Our target was a diamine N-acetyltransferase from Rhodobacterales, an enzyme that transfers acetyl groups onto amines. Its site joined a largely hydrophobic helical face to a neighbouring patch of strands and acidic loops.

Here was the target sequence: MLERRAITRETLSQLLKLEVRADQSHLVASNPVTIAQAAYEQPGAYVWGLWAGEDAVGLLAMIHPTEYRHLEPEDDPEGAYIWRLMIGANFQGKGYGRAAIEEAVAQARAWGLPRIATSVVETTDSNIGFYESLGFRRTGAIIEGEIVLSREV

And here was the starting minibinder, 67 residues long: RRLSRHLSRLPLELFVEAITELSRFDDFDDDELRRFAEDEVQRYNAEHGTNIDADGLLRVLKAALQQ

In silico complex, binder last:
Amino acid sequence: MLERRAITRETLSQLLKLEVRADQSHLVASNPVTIAQAAYEQPGAYVWGLWAGEDAVGLLAMIHPTEYRHLEPEDDPEGAYIWRLMIGANFQGKGYGRAAIEEAVAQARAWGLPRIATSVVETTDSNIGFYESLGFRRTGAIIEGEIVLSREV
Amino acid sequence: RRLSRHLSRLPLELFVEAITELSRFDDFDDDELRRFAEDEVQRYNAEHGTNIDADGLLRVLKAALQQ
């Protein structure tokens, strides 16, 4: 079971220690970069730590499509957007990725949005399969070299 | 991704370094955070010839910590 927790003085240090595997470093920005960018992109950018009990295991960042002031024309104005998702290398392979997506869907539902979307680097077929197994489908769009996936909430 | 495009006009390196350095501290209050932000900006401005306002960095640090 995962719990979303705010980034606070008490949670920051453990979250910044999380890194993906070295062979994944090109797929997601580091946690300090994501946290800094989300803070600057307010309103509409949200970031949480993902916690399994007292262990920080990942980071989830999302964009609310109508609060966010810089939505592009090709973005879904009714879709919550999973902007960044990472699970630390030592916590991968334990079902936390699926649990994190469930948290993101729950957040989109709490926002009252009908859809949730993300995008993945085209060269990572296992990431596409992961999202498709969770009900996401390719929309046919490619944004900055990333394949867009979406599902109903 | 594209959400960070307009951030290219910002000293992202300053914010990332500040957040990273801040995470090394076990505890700090608001006055310590303000002084930390002032020191980081002063050092960065001297090094890079910029004129960044410390209040801007402080705002980002507070937002990042969700005070």

Every structure and every effect on binding was a computer's prediction, and none was measured. Each mutant was made from, and compared with, the best design so far, which I'll call the incumbent.

We began with R2H+L3E+D30M, which ranked worse than the start. In the binder's N-terminal loop, Arg2 had paired with target Asp75 and Leu3 had rested on target Trp83, while Asp30 in helix 2 had paired with target Arg9. The mutant could not be placed reliably, so the loss of those attractions was only a plausible explanation.

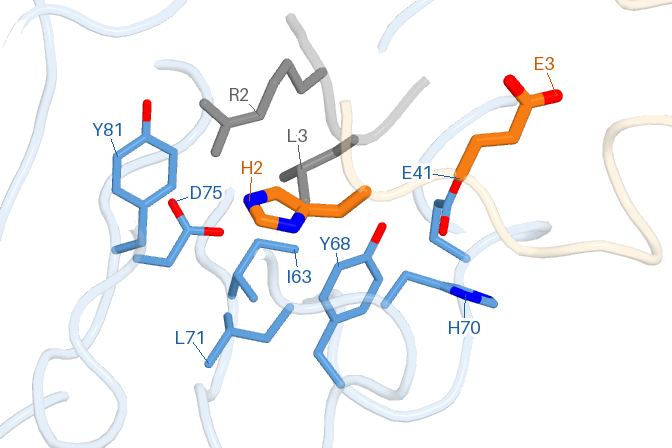
R2H+L3E is overlaid on the earlier pose near target Tyr68, Asp75 and Tyr81, with old side chains gray, new ones orange and target residues blue. Throughout, dashed lines are the polar contacts of just the one model drawn; the discussion ignores those that don't recur across predictions.

For R2N+P11A+F28P, the predicted effect was positive, and it became the incumbent. Binder Asn2 made a backbone hydrogen bond to target Glu144. Binder Arg1 took over the salt bridge to target Asp75 and added backbone hydrogen bonds to target Trp83 and Arg84. Elsewhere in the binder, Ala11 had no steady contact, and Pro28 stayed against target Arg9 without the earlier backbone bond. A better-seated N-terminus may have outweighed some lost packing, though no substitution was tested alone.

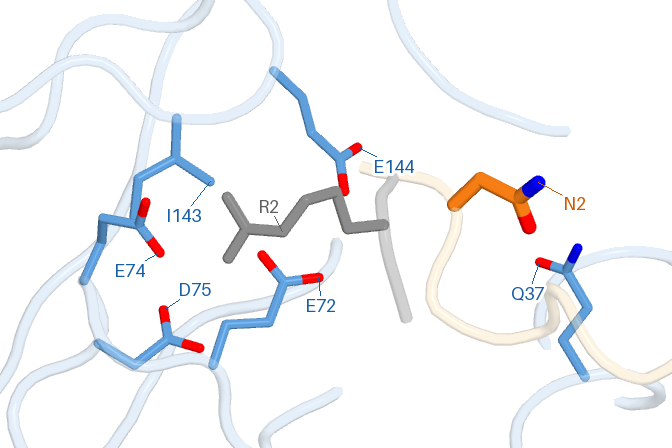
R2N is shown with target Asp75, Ile143 and Glu144.

R5K+L65V ranked better and was carried forward too. Lys5 in the binder's loop kept the salt bridges to target Glu72 and Glu144, and Val65 in helix 3 still lay against target Thr8 and Arg9. Both substitutions preserved the chemistry, and the contacts did not explain the gain.

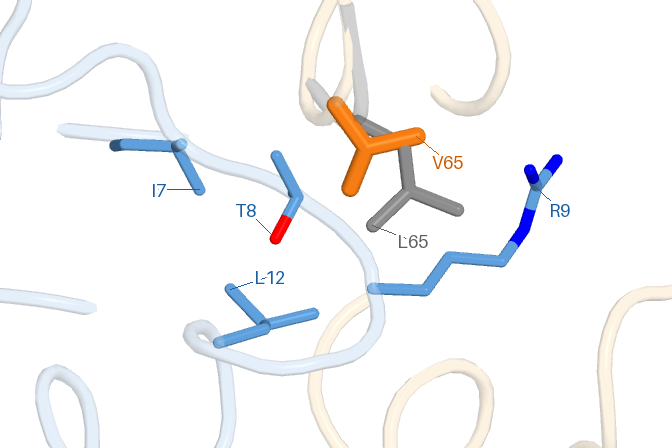
L65V is shown with target Thr8, Arg9 and Leu12.

R1M+N2D+F15E was expected to reduce affinity sharply, and its placement was uncertain. It removed the binder's positive partner for target Asp75, put an acid beside target Glu144, and introduced a charge in helix 1 where the incumbent's Phe15 met target Tyr40. Any of these mismatches could have contributed.

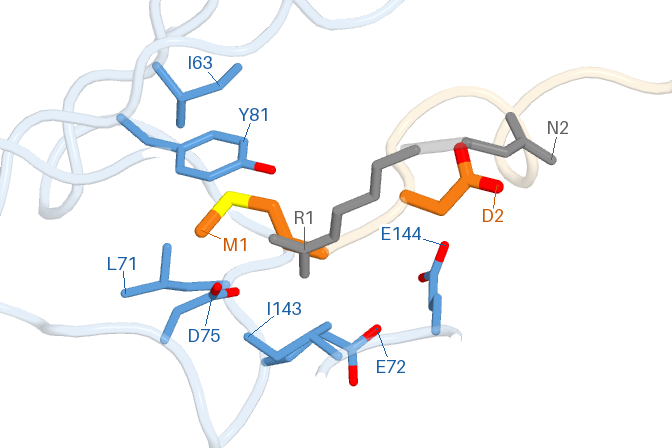
R1M+N2D is overlaid on the earlier pose near target Asp75, Tyr81 and Glu144.

Next came L3M+L7Y+V65H, which ranked far worse. Binder Leu3 had nestled against target Ile63 and Trp83, binder Leu7 against target Tyr40, and binder Val65 against target Thr8 and Arg9. Longer or more polar side chains may have fitted poorly, but there was no trustworthy complex to inspect.

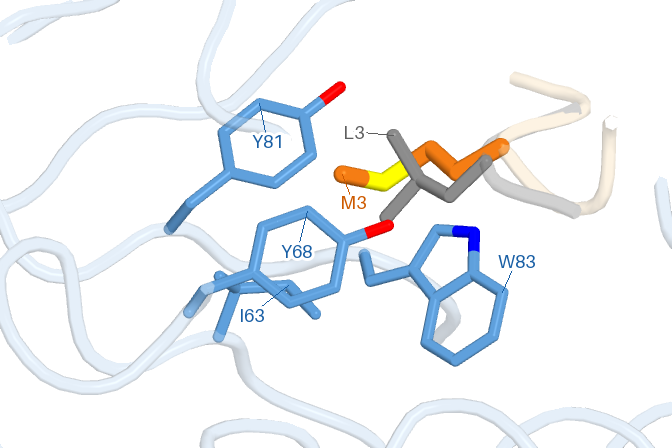
L3M is shown with target Ile63, Tyr68, Tyr81 and Trp83.

With L3E+A63S, the predicted effect was strongly negative. Binder Glu3 gave up the packing on target Ile63 and Trp83 and the backbone bond to target Tyr68, and merely grazed target Gln37 and Arg84. Ser63 in binder helix 3 still met target Ala39. I would suspect the charge at position 3, since a carboxylate is costly to bury against hydrophobic side chains.

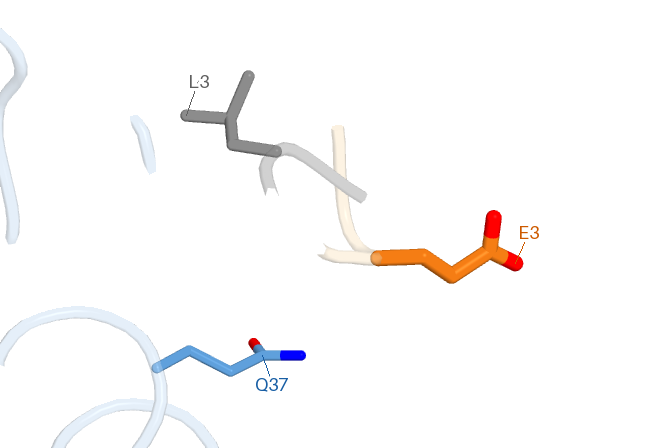
L3E is shown near target Gln37, with the old binder overlaid on the new pose.

L3V+L7Q ranked far worse and gave no dependable binding geometry. Valine shortened the binder's reach toward target Ile63 and Trp83, and glutamine put a polar amide where leucine had covered target Tyr40. Either could have loosened the loop.

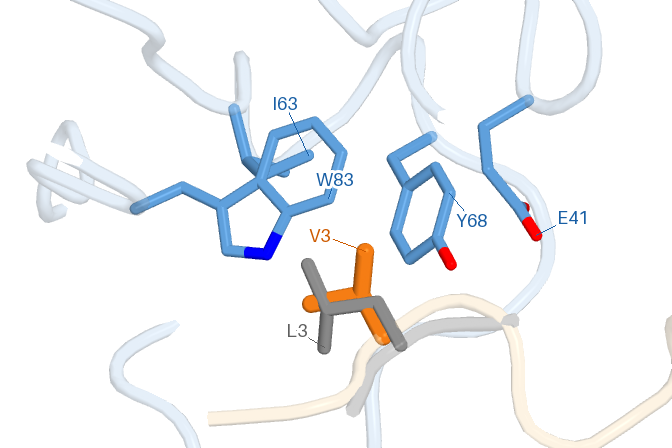
L3V is shown with target Ile63, Tyr68 and Trp83.

K5R+L7V+S23G was expected to reduce affinity greatly. Binder Arg5 kept the salt bridges, and binder Val7 still reached target Tyr40. In helix 1, however, Gly23 only brushed target Leu12 and Ser13, where serine had packed, and binder Ile19 lost target Leu12. Glycine offers no side chain and tends to destabilize helices, which may have mattered. Binder Asp27 also drew close to the like-charged target Glu10.

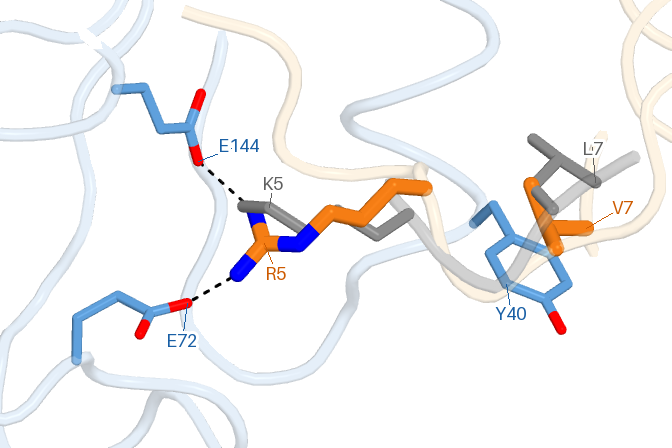
K5R+L7V is shown with target Tyr40, Glu72 and Glu144.

What about L22F+D27L? The predicted effect was neutral, and the incumbent stayed. Phe22 in binder helix 1 gained packing on target Arg9 and Leu12 and a backbone bond to that arginine, while Leu27 in the following loop surrendered a salt bridge to it. The gain and the loss may have cancelled.

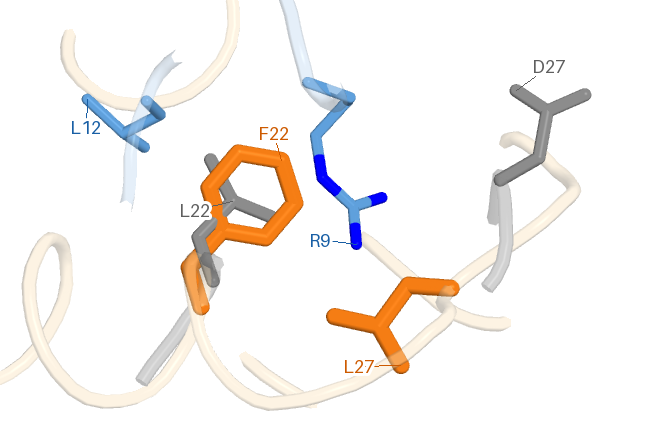
L22F+D27L is shown with target Arg9 and Leu12.

V60A+A64M ranked far worse. Both substitutions lay in binder helix 3, where Val60 had leaned on target Tyr40 and Ala64 had skimmed target Ile7, Ile35 and Ala39. Perhaps one left a gap and the other crowded the surface, but the modelled complex was too uncertain to tell.

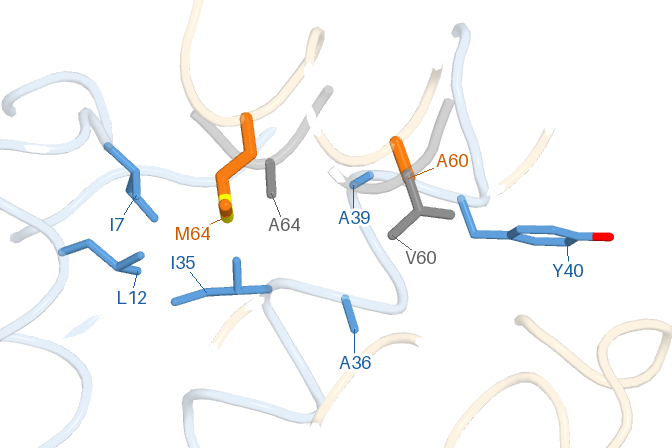
V60A+A64M is shown with target Ile7, Ile35, Ala39 and Tyr40.

For L7F+L22A+A63K, the predicted effect was again strongly negative, with no reliable placement. The binder gained a ring facing target Tyr40, lost a leucine that had grazed target Arg9, and presented a long, charged lysine where alanine had met target Ala39. Crowding against that target helix was one possible cause.

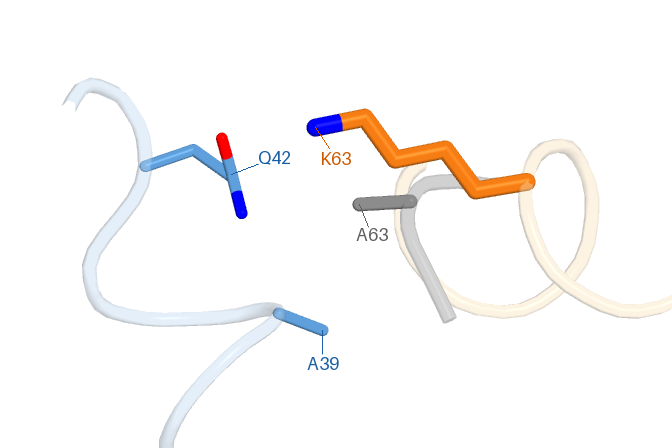
A63K is overlaid on the earlier pose near target Ala39 and Gln42.

L7M+V16M+A64W was expected to reduce affinity by a wide margin. Binder Leu7 had touched target Tyr40, and Val16 in helix 1 had sat on target Pro32 and Val33. Flexible methionines may have fitted less neatly, and tryptophan may have overfilled the space of binder Ala64. No credible arrangement emerged to check this.

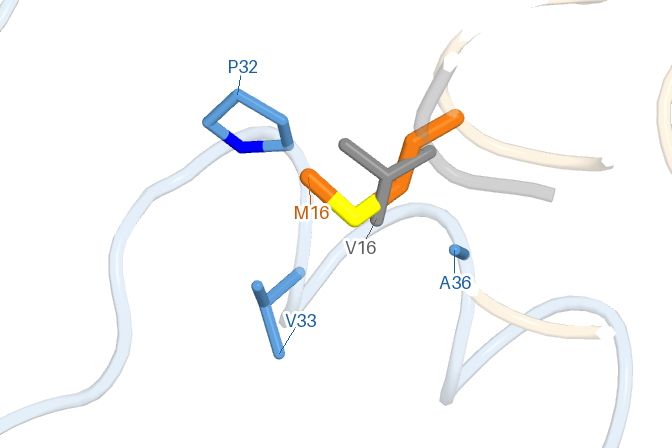
V16M is shown with target Pro32, Val33 and Ala36.

R59M+V65P ranked worse. Binder Met59 settled onto target Tyr40, which arginine had hardly reached, and binder Pro65 retained target Thr8 and Arg9, so the contacts offered no explanation. Proline lacks the backbone hydrogen that a helix uses, and may have strained the end of helix 3.

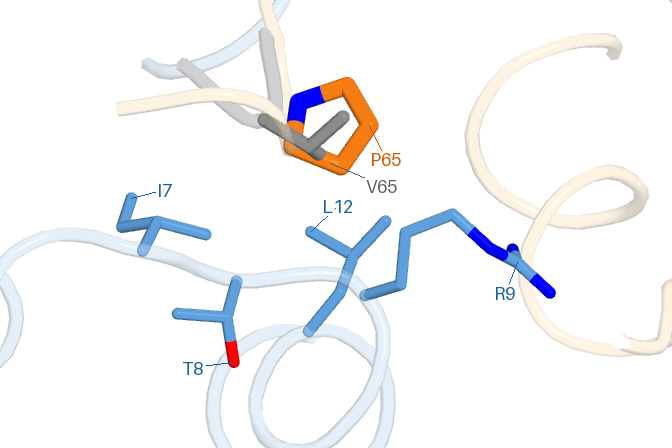
V65P is shown with target Thr8, Arg9 and Leu12.

With L7V+P28F+I52F, the predicted effect was negative. In the binder's loops, Val7 kept target Tyr40, Phe28 recovered its backbone bond to target Arg9, and Phe52 made no lasting contact. Other contacts appeared, but binder Ile19 lost target Ala36 and binder Val65 lost target Thr8, suggesting a less favorable seating of the helices.

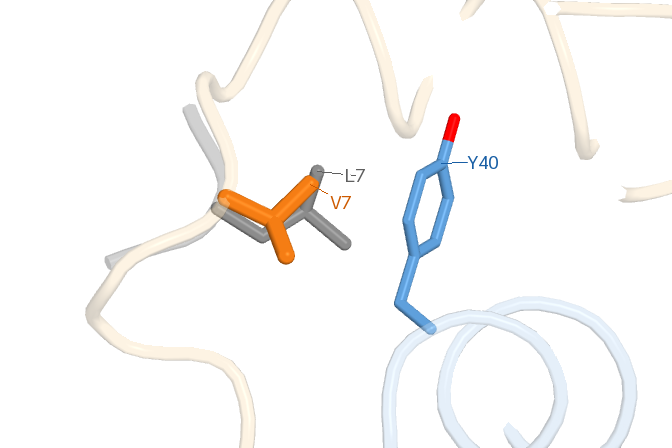
L7V is shown with target Tyr40.

L3Y+K5Y+S23T ranked level with the incumbent and was not kept. Binder Tyr3 held leucine's contacts and spread onto target Tyr68 and Tyr81, so this patch apparently accepted an aromatic ring. Binder Thr23 packed as serine had. Binder Tyr5 traded the salt bridges for a hydrogen bond to target Glu144, and binder Arg1 lost its bond to target Arg84, possibly offsetting the extra packing.

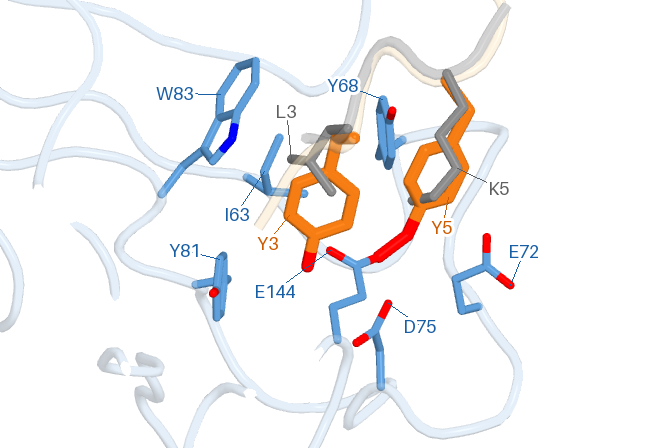
L3Y+K5Y is shown with target Tyr68, Glu72, Tyr81, Trp83 and Glu144.

K5R+A64L was expected to reduce affinity substantially. Binder Arg5 preserved the salt bridges. Binder Leu64 pressed onto target Ile35, while the binder's Ile19, Ser23 and Val65 lost the target's Ile35, Ser13 and Thr8, respectively. The larger side chain may have wedged its neighbours away, although a cost from arginine could not be excluded.

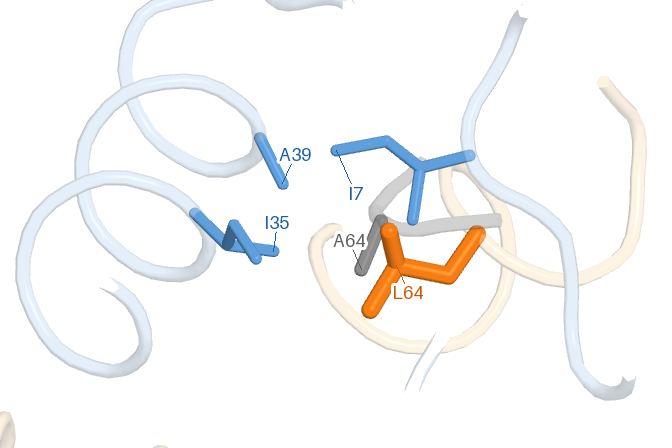
A64L is shown with target Ile7, Ile35 and Ala39.

S4A+K5R+A63P ranked far worse, and its position on the target was unresolved. Binder position 5 stayed positive, but binder Ser4, which had hydrogen-bonded to target Glu41, lost its hydroxyl. Proline may also have distorted helix 3 where it met target Ala39.

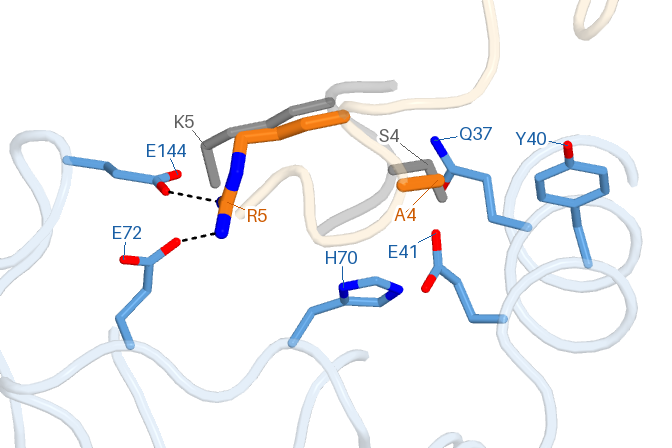
S4A+K5R is shown with target Glu41, Glu72 and Glu144.

E21R+D27S+K62E was expected to enhance affinity, and it became the incumbent. Binder position 27 exchanged its salt bridge to target Arg9 for packing and a hydrogen bond with target Glu10. The arginine regained a salt bridge from binder Asp30 and took a backbone bond from binder Pro28. A neutral hydroxyl plausibly suited this mixed-charge spot better than an acid. The binder's helical Arg21 and Glu62 had no steady target contact, but may have helped indirectly.

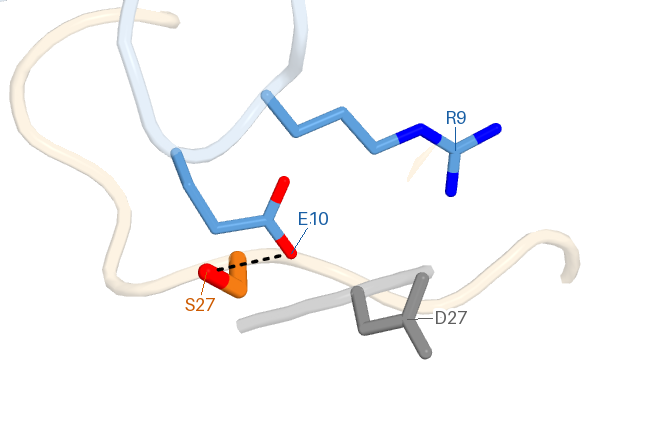
D27S is shown with target Arg9 and Glu10.

That mutant was the best overall. Carrying R2N+R5K+P11A+E21R+D27S+F28P+K62E+L65V, it ranked far better than the start, with a confidently predicted interface.

Its sequence was: RNLSKHLSRLALELFVEAITRLSRFDSPDDDELRRFAEDEVQRYNAEHGTNIDADGLLRVLEAAVQQ

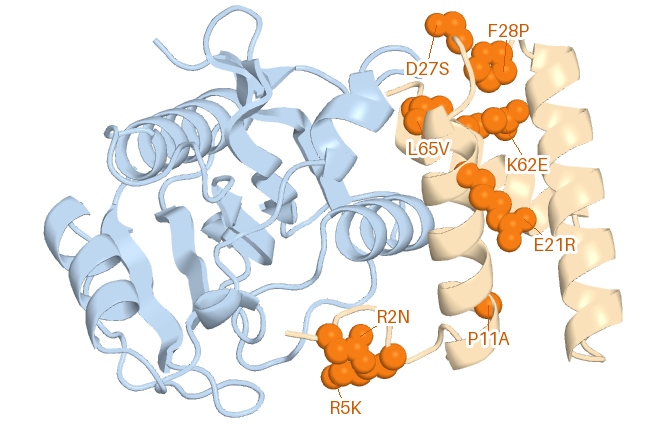
The whole final complex is shown with the target pale blue, the binder pale orange and side chains that differ from the start as orange spheres.

So what did this target want? In the binder's N-terminal loop, the predictions favored positive Arg1 and Lys5 facing target Glu72, Asp75 and Glu144, supported by backbone hydrogen bonds. They favored leucine at position 3 against target Ile63 and Trp83, with tyrosine apparently tolerated, a hydroxyl at position 4 for target Glu41, and leucine at position 7 for target Tyr40.

Across the target's helical face, the favored binder laid hydrophobic Val16, Ile19 and Leu22, small Ser23, Ala63 and Ala64, and compact Val65. Its Ser27, Pro28 and acidic Asp30 served target Arg9 and Glu10. Because substitutions always came in groups, the warnings remained inferences, but the predictions argued against acids at the binder's N-terminus, glycine at position 23, proline in helix 3, and bulk at positions 63 and 64.